# Designing a minibinder for ribosomal RNA small subunit methyltransferase G

The target was ribosomal RNA small subunit methyltransferase G from Actinomycetes. Its site consisted mostly of loops and helices, with many arginines among small hydrophobic patches.

Target sequence: MFEDRLPVIRRYADLLAGPGTQRGLLGPREVERIWDRHLLNCGVLAPAIAARSTVCDVGSGAGLPGIVVAIARPDLRLTLLEPLLRRAEFLSEAVDVLELSNVEVVRSRAEDHSGAYDVVTARAVAPLSRLARVALGLCRPGGSVLAMKGERAAAELDEARPELAKLGVVESAIERLGEGLVPIPTTVVRLVAGEPKRRRPPGQGRNRRGGSGSARGV

Starting binder sequence: SLDELLKIQVLDNFDDVLEGKELAKDSKDKEEALDIVTMLFNEFSNAFLDYYDYLKEQIEETGDKYYTEQLNKVIEKYEELKKIFDDYVKKNS

Co-folded model of the target and the binder:
């Protein structure tokens, strides 16, 4: 999974177990589960991301899955998005200590951040439909959202379908990653963003027409 | 020490809820803001339960009044934040 990056991911494990725990980002009982609940569980996302992709990790927290993916895939460009000061400070320190030149930390709410990323990752407990609203706003057309979910992934996807359609999702799937490779396989909901909404001719709700003024996009 | 570690986790997660609530005031997506504040409160509640369980064990094992005093303080912290959270949910749901 990490190969020649194993020393780097071991240093990240130490940061989680020490400063991360000391700052309340990881519970003391989670220290025993860092590898099978956090590092391996997040690491299985790395092969699912196309080469040299730009990736935004929304609500990155202690850096999961974002830092794990960044360590496993030095060819990716990661943005770790975290609005809370104490968490963003930990992320910046971790990126510096691990010398991750492919990672930037942005202290911002997702709704205040602008971007068009190839991939948006999240490991959050928010309902899928609300997570998708934020994450799809950060995807480029044809980009993907990879949402780490639990056993309710299928039910959440079914419940979210009307909202996902309104948000322009053109494909959705549930994927089990790392089955047979890691102790605890990861369930991921993958959403593919469609094209931006097409504009109507200016006679409705705004102005002007005739091959200009109504045009969409730019 | 484990006592200091668990106490810090309660206090830091308490502060995260307050920061999350402050950030929510000018959010354009009130449903998302409520989800985030709720998530932060759940993380605080887990930290509270971990420290609460530890303190109960120490009281039983040692009888030291220090742990009874800490238990009372952390219950007060929980009640303070629960009231703040419930008021926020009531206004924003």
């Amino acid at each position: 999974m990490f190969e020649d990056r194993l020393p780097v991911i071991r240093r990240y494990a130490d940061l989680l177990a020490g400063p991360g725990t000391q700052r309340g980002l990881l519970g003391p009982r989670e220290v025993e589960r860092i590898w099978d609940r956090h590092l391996l569980n997040c690491g299985v996302l790395a092969p699912a991301i196309a080469a040299r992709s730009t990736v935004c990790d929304v609500g990155s927290g202690a850096g999961l899955p974002g830092i794990v993916v960044a360590i496993a895939r030095p060819d990716l460009r990661l943005t770790l998005l975290e609005p809370l000061l104490r968490r963003a400070e930990f992320l910046s320190e971790a990126v510096d200590v691990l010398e991750l030149s492919n990672v930037e930390v942005v202290r911002s709410r997702a709704e205040d951040h602008s971007g068009a990323y190839d991939v948006v990752t999240a490991r959050a407990v928010a309902p899928l439909s609300r997570l998708a609203r934020v994450a799809l706003g950060l995807c480029r057309p044809g980009g993907s959202v990879l949402a780490m979910k639990g056993e309710r992934a299928a039910a959440e996807l079914d419940e979210a379908r009307p909202e996902l359609a309104k948000l322009g999702v053109v494909e959705s799937a549930i994927e089990r990653l790392g089955e047979g490779l890691v102790p605890i396989p990861t369930t991921v909901v993958r959403l593919v963003a469609g094209e931006p909404k097409r504009r109507r001719p200016p006679g409705q709700g705004r102005n002007r027409r005739g091959g200009s003024g109504s045009a969409r996009g730019v | 020490s484990l006592d200091e570690l668990l106490k810090i986790q309660v206090l830091d997660n308490f502060d995260d809820v307050l920061e999350g609530k402050e950030l929510a005031k000018d959010s354009k997506d009130k449903e998302e803001a409520l989800d985030i504040v709720t998530m932060l409160f759940n993380e605080f509640s887990n930290a509270f339960l971990d420290y609460y369980d530890y303190l109960k064990e120490q009281i039983e094992e040692t009888g030291d009044k220090y742990y009874t005093e800490q238990l009372n303080k952390v219950i007060e912290k929980y009640e303070e934040l629960k009231k703040i959270f419930d008021d926020y949910v009531k206004k924003n749901s």

The 93-residue minibinder met this site with its first two helices and the loop between them. All structures and binding effects described here came from computation, not experiment. Each variant was made from, and compared with, the best design so far, called the reference.

## 1. L5Y and E19D

With L5Y and E19D, both in helix 1, the variant ranked far lower. Binder Leu5 had rested against target Thr21 and Gln22, while binder Glu19 had touched target Leu84, hydrogen-bonded to the Leu85 backbone and paired with Arg107. No reliable pose was predicted afterward. The bulkier ring or the shorter acid could have been responsible.

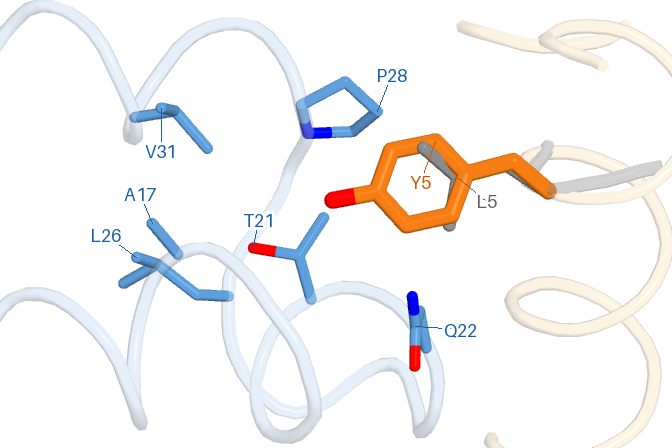
L5Y is overlaid on the reference pose near target Thr21 and Gln22, with the old side chain gray, the new one orange and target residues blue. Here and below, any dashes link polar atoms that lie close in one sampled model; the description keeps to bonds found in a majority of the models.

## 2. A24L

A24L, late in helix 1, left the ranking about the same. Alanine had only grazed target Arg109. Leucine packed against it, but binder Asp26 lost its salt bridge to that arginine, so one contact may have offset the other.

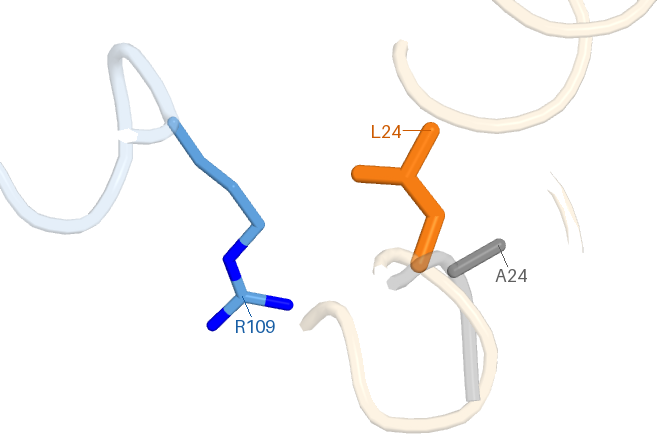
A24L is shown beside target Arg109.

## 3. L40E

The helix 2 mutation L40E was far inferior by the score. Leucine had made a hydrophobic contact with target Leu84, and the variant could not be placed with confidence. Pressing a charged group against a nonpolar side chain probably cost too much hydration.

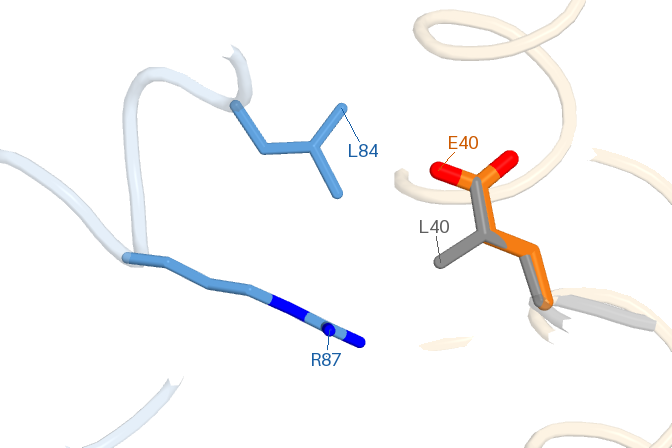
L40E is overlaid on the reference pose near target Leu84 and Arg87.

## 4. A24G and E32R

Combining A24G in helix 1 with E32R in helix 2 gave a variant that ranked far lower. Binder Ala24 had brushed target Arg109, and binder Glu32 had touched target Val134 near the like-charged Glu111. No dependable pose remained. Glycine may have loosened the helix, or target Arg130 and Arg133 may have repelled the new arginine.

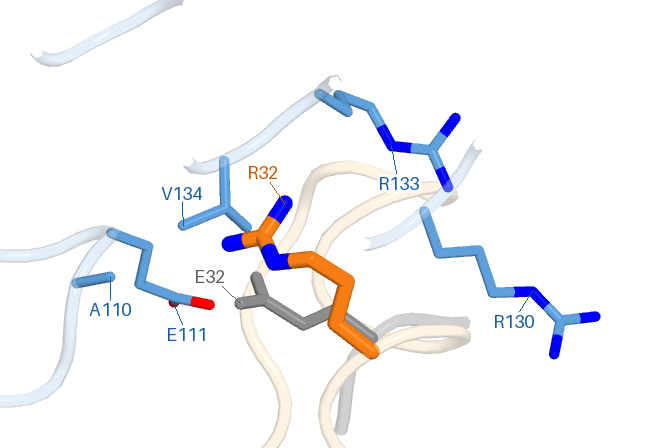
E32R is overlaid on the reference pose among target Glu111, Arg130, Arg133 and Val134.

## 5. N13M

N13M, in helix 1, ranked far higher and became the reference. Asparagine had hydrogen-bonded to the backbone of target Gly24, whereas methionine only skimmed Gly24 and Arg86. Binder Gln9 also lost its hydrogen bond to the target Leu26 backbone and its contact with Pro28. These contacts did not explain the gain.

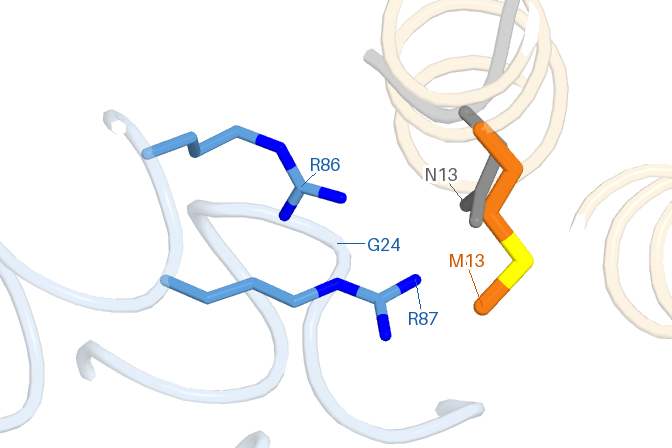
N13M is shown with target Gly24, Arg86 and Arg87.

## 6. D12E

D12E, also in helix 1, was superior by the score and was carried forward. Aspartate had simply packed against target Arg86. Glutamate added a salt bridge to it and a contact with target Gly24, and binder Asp16 now packed against Arg86 too. The extra methylene probably brought the carboxylate within pairing distance of the arginine.

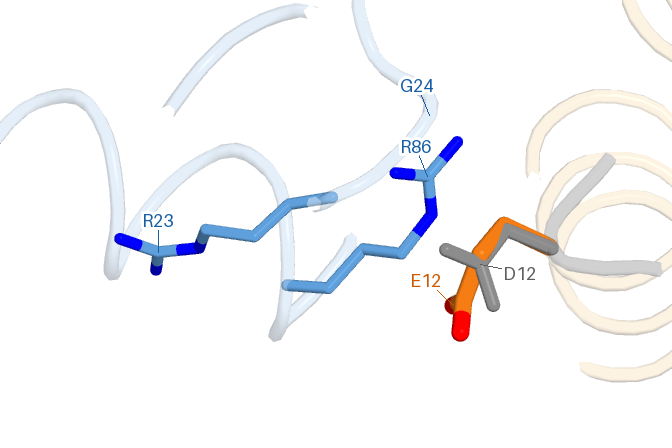
D12E is shown with target Arg23, Gly24 and Arg86.

## 7. E12R and E19L

The variant carrying E12R and E19L ranked far lower. These helix 1 glutamates had formed salt bridges with target Arg86 and Arg107, respectively, and without them no trustworthy pose emerged. Removing two acids and adding a positive charge plausibly mismatched this basic surface, although the two effects could not be separated.

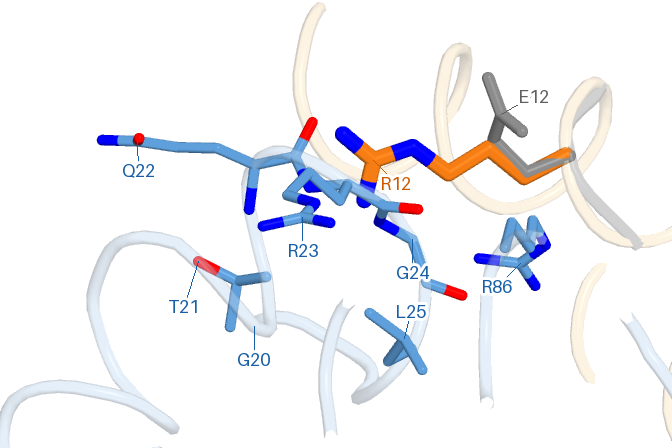
E12R is overlaid on the reference pose near target Arg23, Gly24 and Arg86.

## 8. K21I

The ranking hardly moved with K21I, and the reference stayed. Neither lysine nor isoleucine made a lasting target contact from this helix 1 position, which probably explained why so large a chemical change was tolerated.

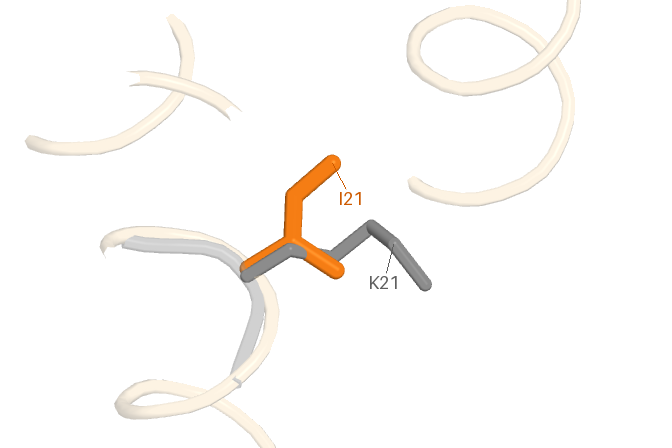
K21I is shown with no target residue close enough to draw.

## 9. E12D and E57D

Shortening two acids through E12D and E57D made the design inferior by the score. Binder Asp12 still touched target Arg86 but lost the salt bridge and the Gly24 contact, and binder Asp16 stopped packing against Arg86. In helix 2, Glu57 had paired with target Arg29, whereas Asp57 found no steady partner. The result agreed with variant 6, though either mutation could have contributed.

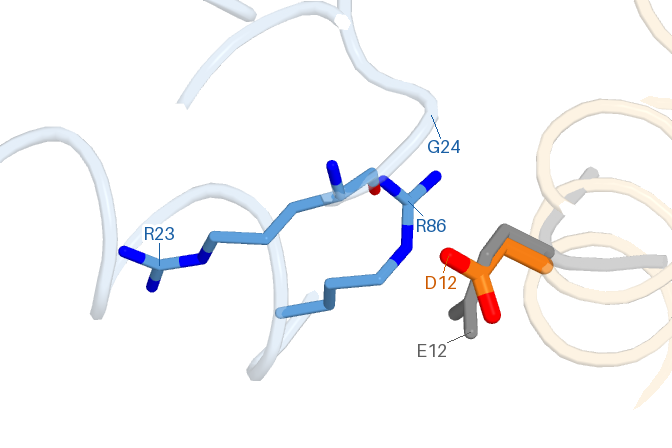
E12D is shown with target Arg23, Gly24 and Arg86.

## 10. Q9N

Q9N, in helix 1, ranked far below the reference. Glutamine had lain against target Gly24, and with asparagine the binder's placement became uncertain. Because the amide was retained, side-chain reach seemed to matter at this target loop.

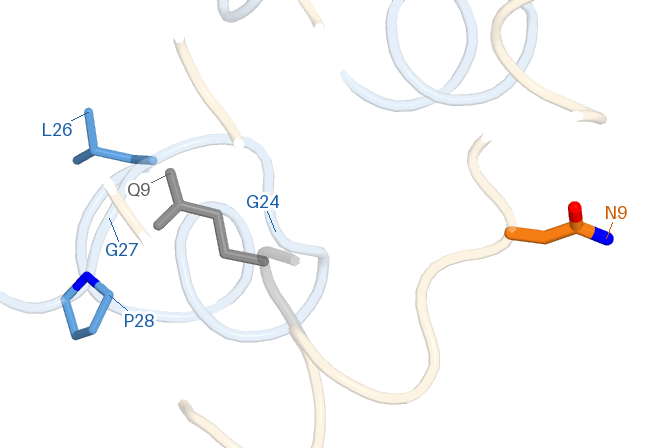
Q9N is overlaid on the reference pose near target Gly24, Leu26, Gly27 and Pro28.

## 11. E31D

E31D, early in helix 2, ranked level with the reference and was not kept. Glutamate had formed a salt bridge with target Arg133, while aspartate leaned on Arg130 instead. That bridge appeared dispensable, at least with an acid still near both arginines.

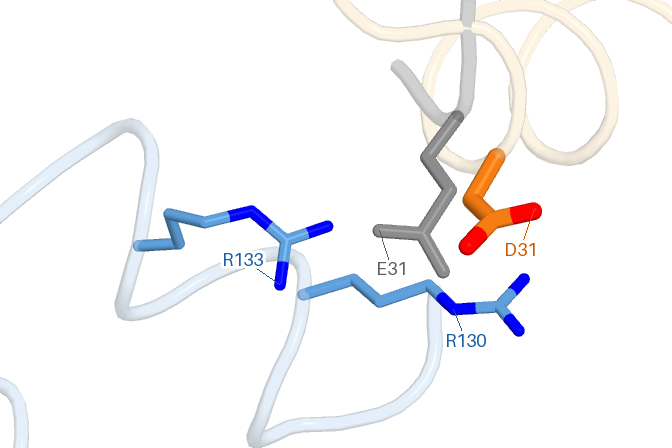
E31D is shown with target Arg130 and Arg133.

## 12. L6Y and E32Y

With L6Y and E32Y the variant ranked higher, and both mutations entered the reference. In helix 1, Tyr6 kept leucine's contact with target Pro28 and added Arg29. In helix 2, Tyr32 removed a negative charge beside target Glu111 and packed against Glu111, Ala126 and Arg130, as well as the earlier partner Val134.

Elsewhere, binder Gln9 gained contact with target Leu26 and a hydrogen bond to Glu30, and binder Asp35 reached target Pro127. The backbone hydrogen bond from binder Lys28 to target Glu111 disappeared, as did the bridge from binder Glu57 to target Arg29. Broader packing and less repulsion probably helped, but neither tyrosine was introduced alone.

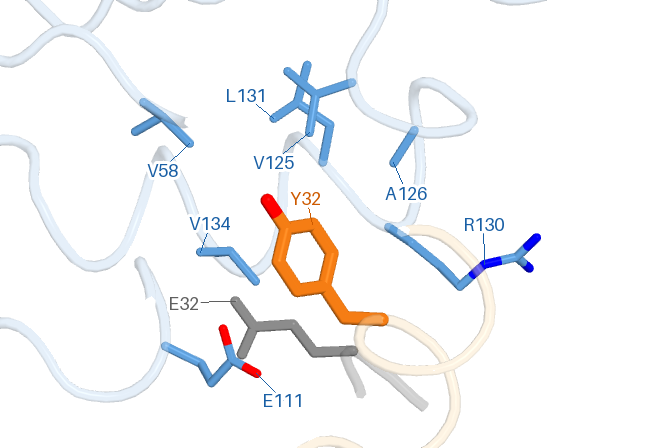
E32Y is shown among target Glu111, Ala126, Arg130 and Val134.

## 13. E19M

E19M made little difference to the ranking. Methionine preserved the contact with target Leu84 but gave up the bonds to the Leu85 backbone and Arg107. Binder Gln9 also lost contact with target Gly24, and binder Asp50 its bridge to target Arg29. Packing by a long side chain may have been sufficient at position 19.

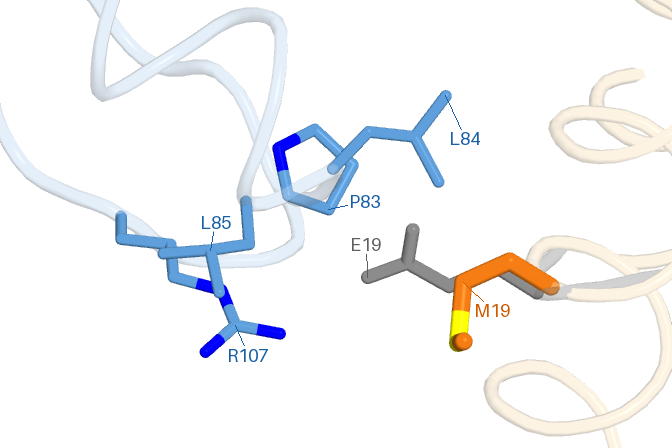
E19M is shown with target Leu84, Leu85 and Arg107.

## 14. D35L

By the score, D35L in helix 2 was far inferior. Aspartate had nestled against target Ala126, Pro127 and Arg130, forming a salt bridge with the last. Leucine held no stable contact, and the pose shifted: binder Leu5 left target Thr21 and Gln22, and binder Asp16 no longer packed against target Arg86. The acid probably helped to position the whole binder.

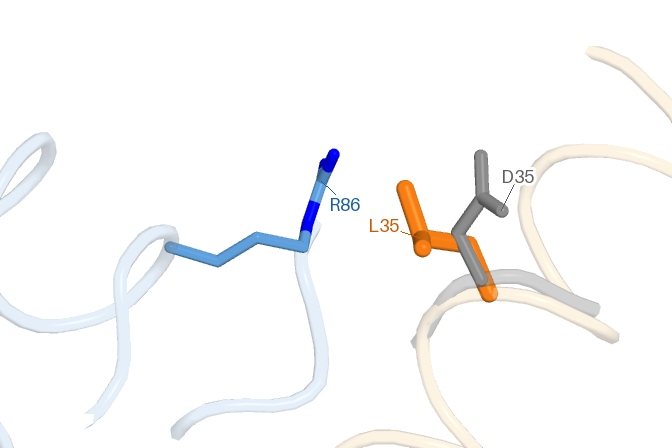
D35L is shown near target Arg86, with the old binder laid onto the new pose.

## 15. M13K

M13K ranked about even with the reference, so methionine stayed. It had lightly touched target Gly24, Leu25 and Arg86, whereas lysine hydrogen-bonded to the Gly24 backbone. Binder Gln9 lost its contacts with target Leu26 and Glu30, and binder Asp16 its packing against target Arg86. Since asparagine had also bonded to Gly24, neither losing that bond nor gaining hydrophobicity readily explained variant 5. A long, flexible side chain may have been what counted.

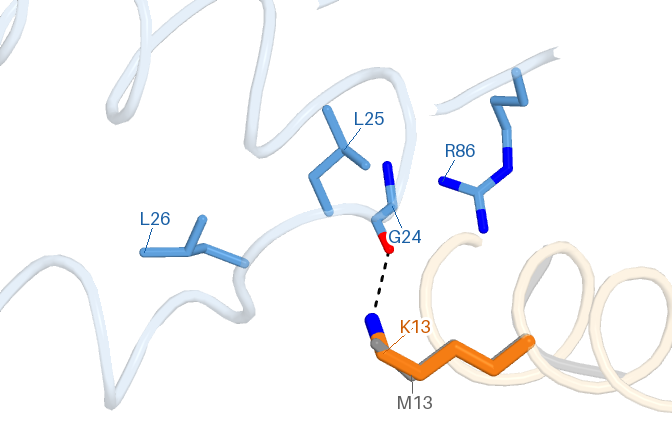
M13K is shown with target Gly24, Leu25, Leu26 and Arg86.

## 16. Q9M

The Q9M variant ranked far lower. Glutamine had fitted against target Gly24, Leu26 and Gly27 and hydrogen-bonded to Glu30, but methionine yielded no convincing pose. Together with Q9N, this suggested that the position needed both glutamine's length and its polar amide.

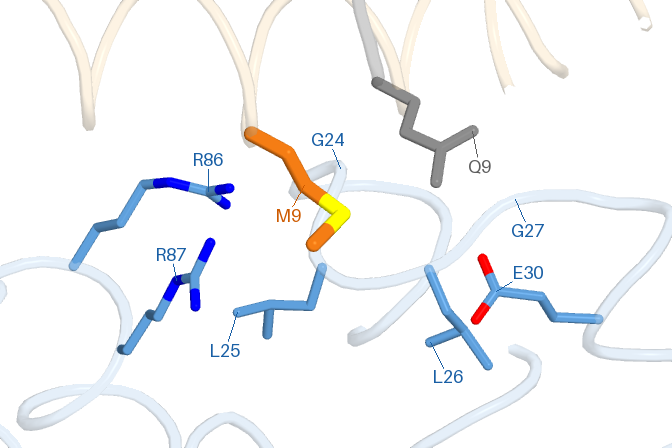
Q9M is overlaid on the reference pose near target Gly24, Leu26, Gly27 and Glu30.

## 17. E12Q

E12Q proved far inferior by the score. Glutamine still touched target Arg86, but a hydrogen bond replaced the salt bridge, and its other contact moved from Gly24 to Arg23. Binder Tyr6 lost target Arg29, and binder Gln9 lost target Leu26 and Glu30. Because glutamine and glutamate are similar in size, the missing charge was the likely cause.

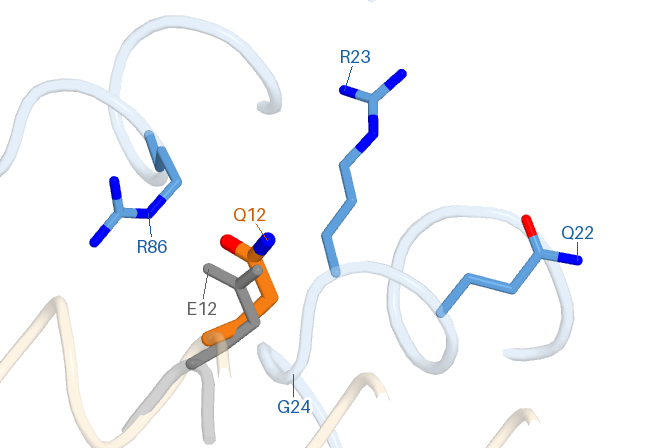
E12Q is shown with target Arg23, Gly24 and Arg86.

## 18. Y32I

With Y32I, the design ranked far lower. Tyrosine had spanned target Glu111, Ala126, Arg130 and Val134, and the isoleucine variant had no well-defined pose. A shorter, branched side chain probably could not cover the same patch, so hydrophobicity alone seemed insufficient.

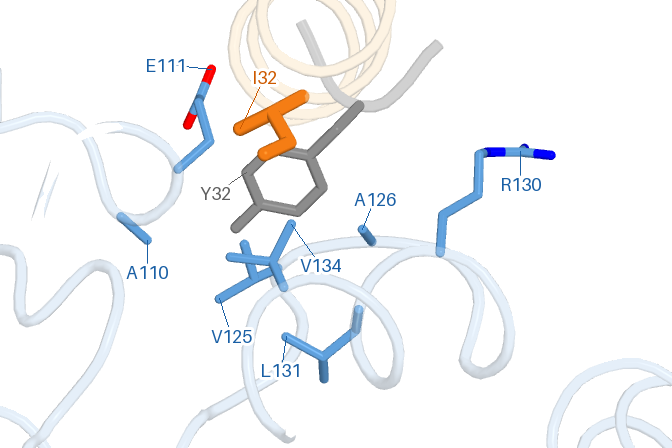
Y32I is overlaid on the reference pose among target Glu111, Ala126, Arg130 and Val134.

## The final design

Variant 12 was the best design, carrying L6Y, D12E, N13M and E32Y. It ranked far higher than the start, and its interface was predicted with confidence.

Final binder sequence: SLDELYKIQVLEMFDDVLEGKELAKDSKDKEYALDIVTMLFNEFSNAFLDYYDYLKEQIEETGDKYYTEQLNKVIEKYEELKKIFDDYVKKNS

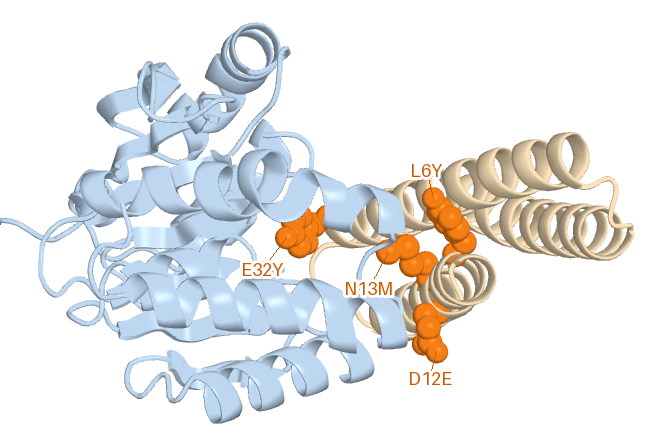
The final complex is shown with the target pale blue, the binder pale orange and the side chains that differ from the start as orange spheres.

## What this target wanted from a binder

The predictions favored acids placed within reach of the target's arginines. The clearest cases were binder Glu12, which appeared to need both length and charge to pair with target Arg86, and binder Asp35 at target Arg130. Binder Asp16 and Glu43 also formed salt bridges with target Arg87, but were never varied.

Around these charges, the predictions favored glutamine at binder position 9 against the target's Gly24 loop, leucine at 40 against target Leu84, and methionine or lysine over asparagine at 13. They also favored tyrosine at 32, across the patch around target Val134. Tyrosine at 6 accompanied it, though its own contribution remained unknown. Binder positions 19, 21, 24 and 31 each tolerated a single mutation without gain.

The changes to avoid, by these predictions, were shortening Gln9 or removing its amide, neutralizing Glu12, replacing Asp35 with leucine, putting an acid at position 40, and exchanging the ring at 32 for a smaller branched side chain.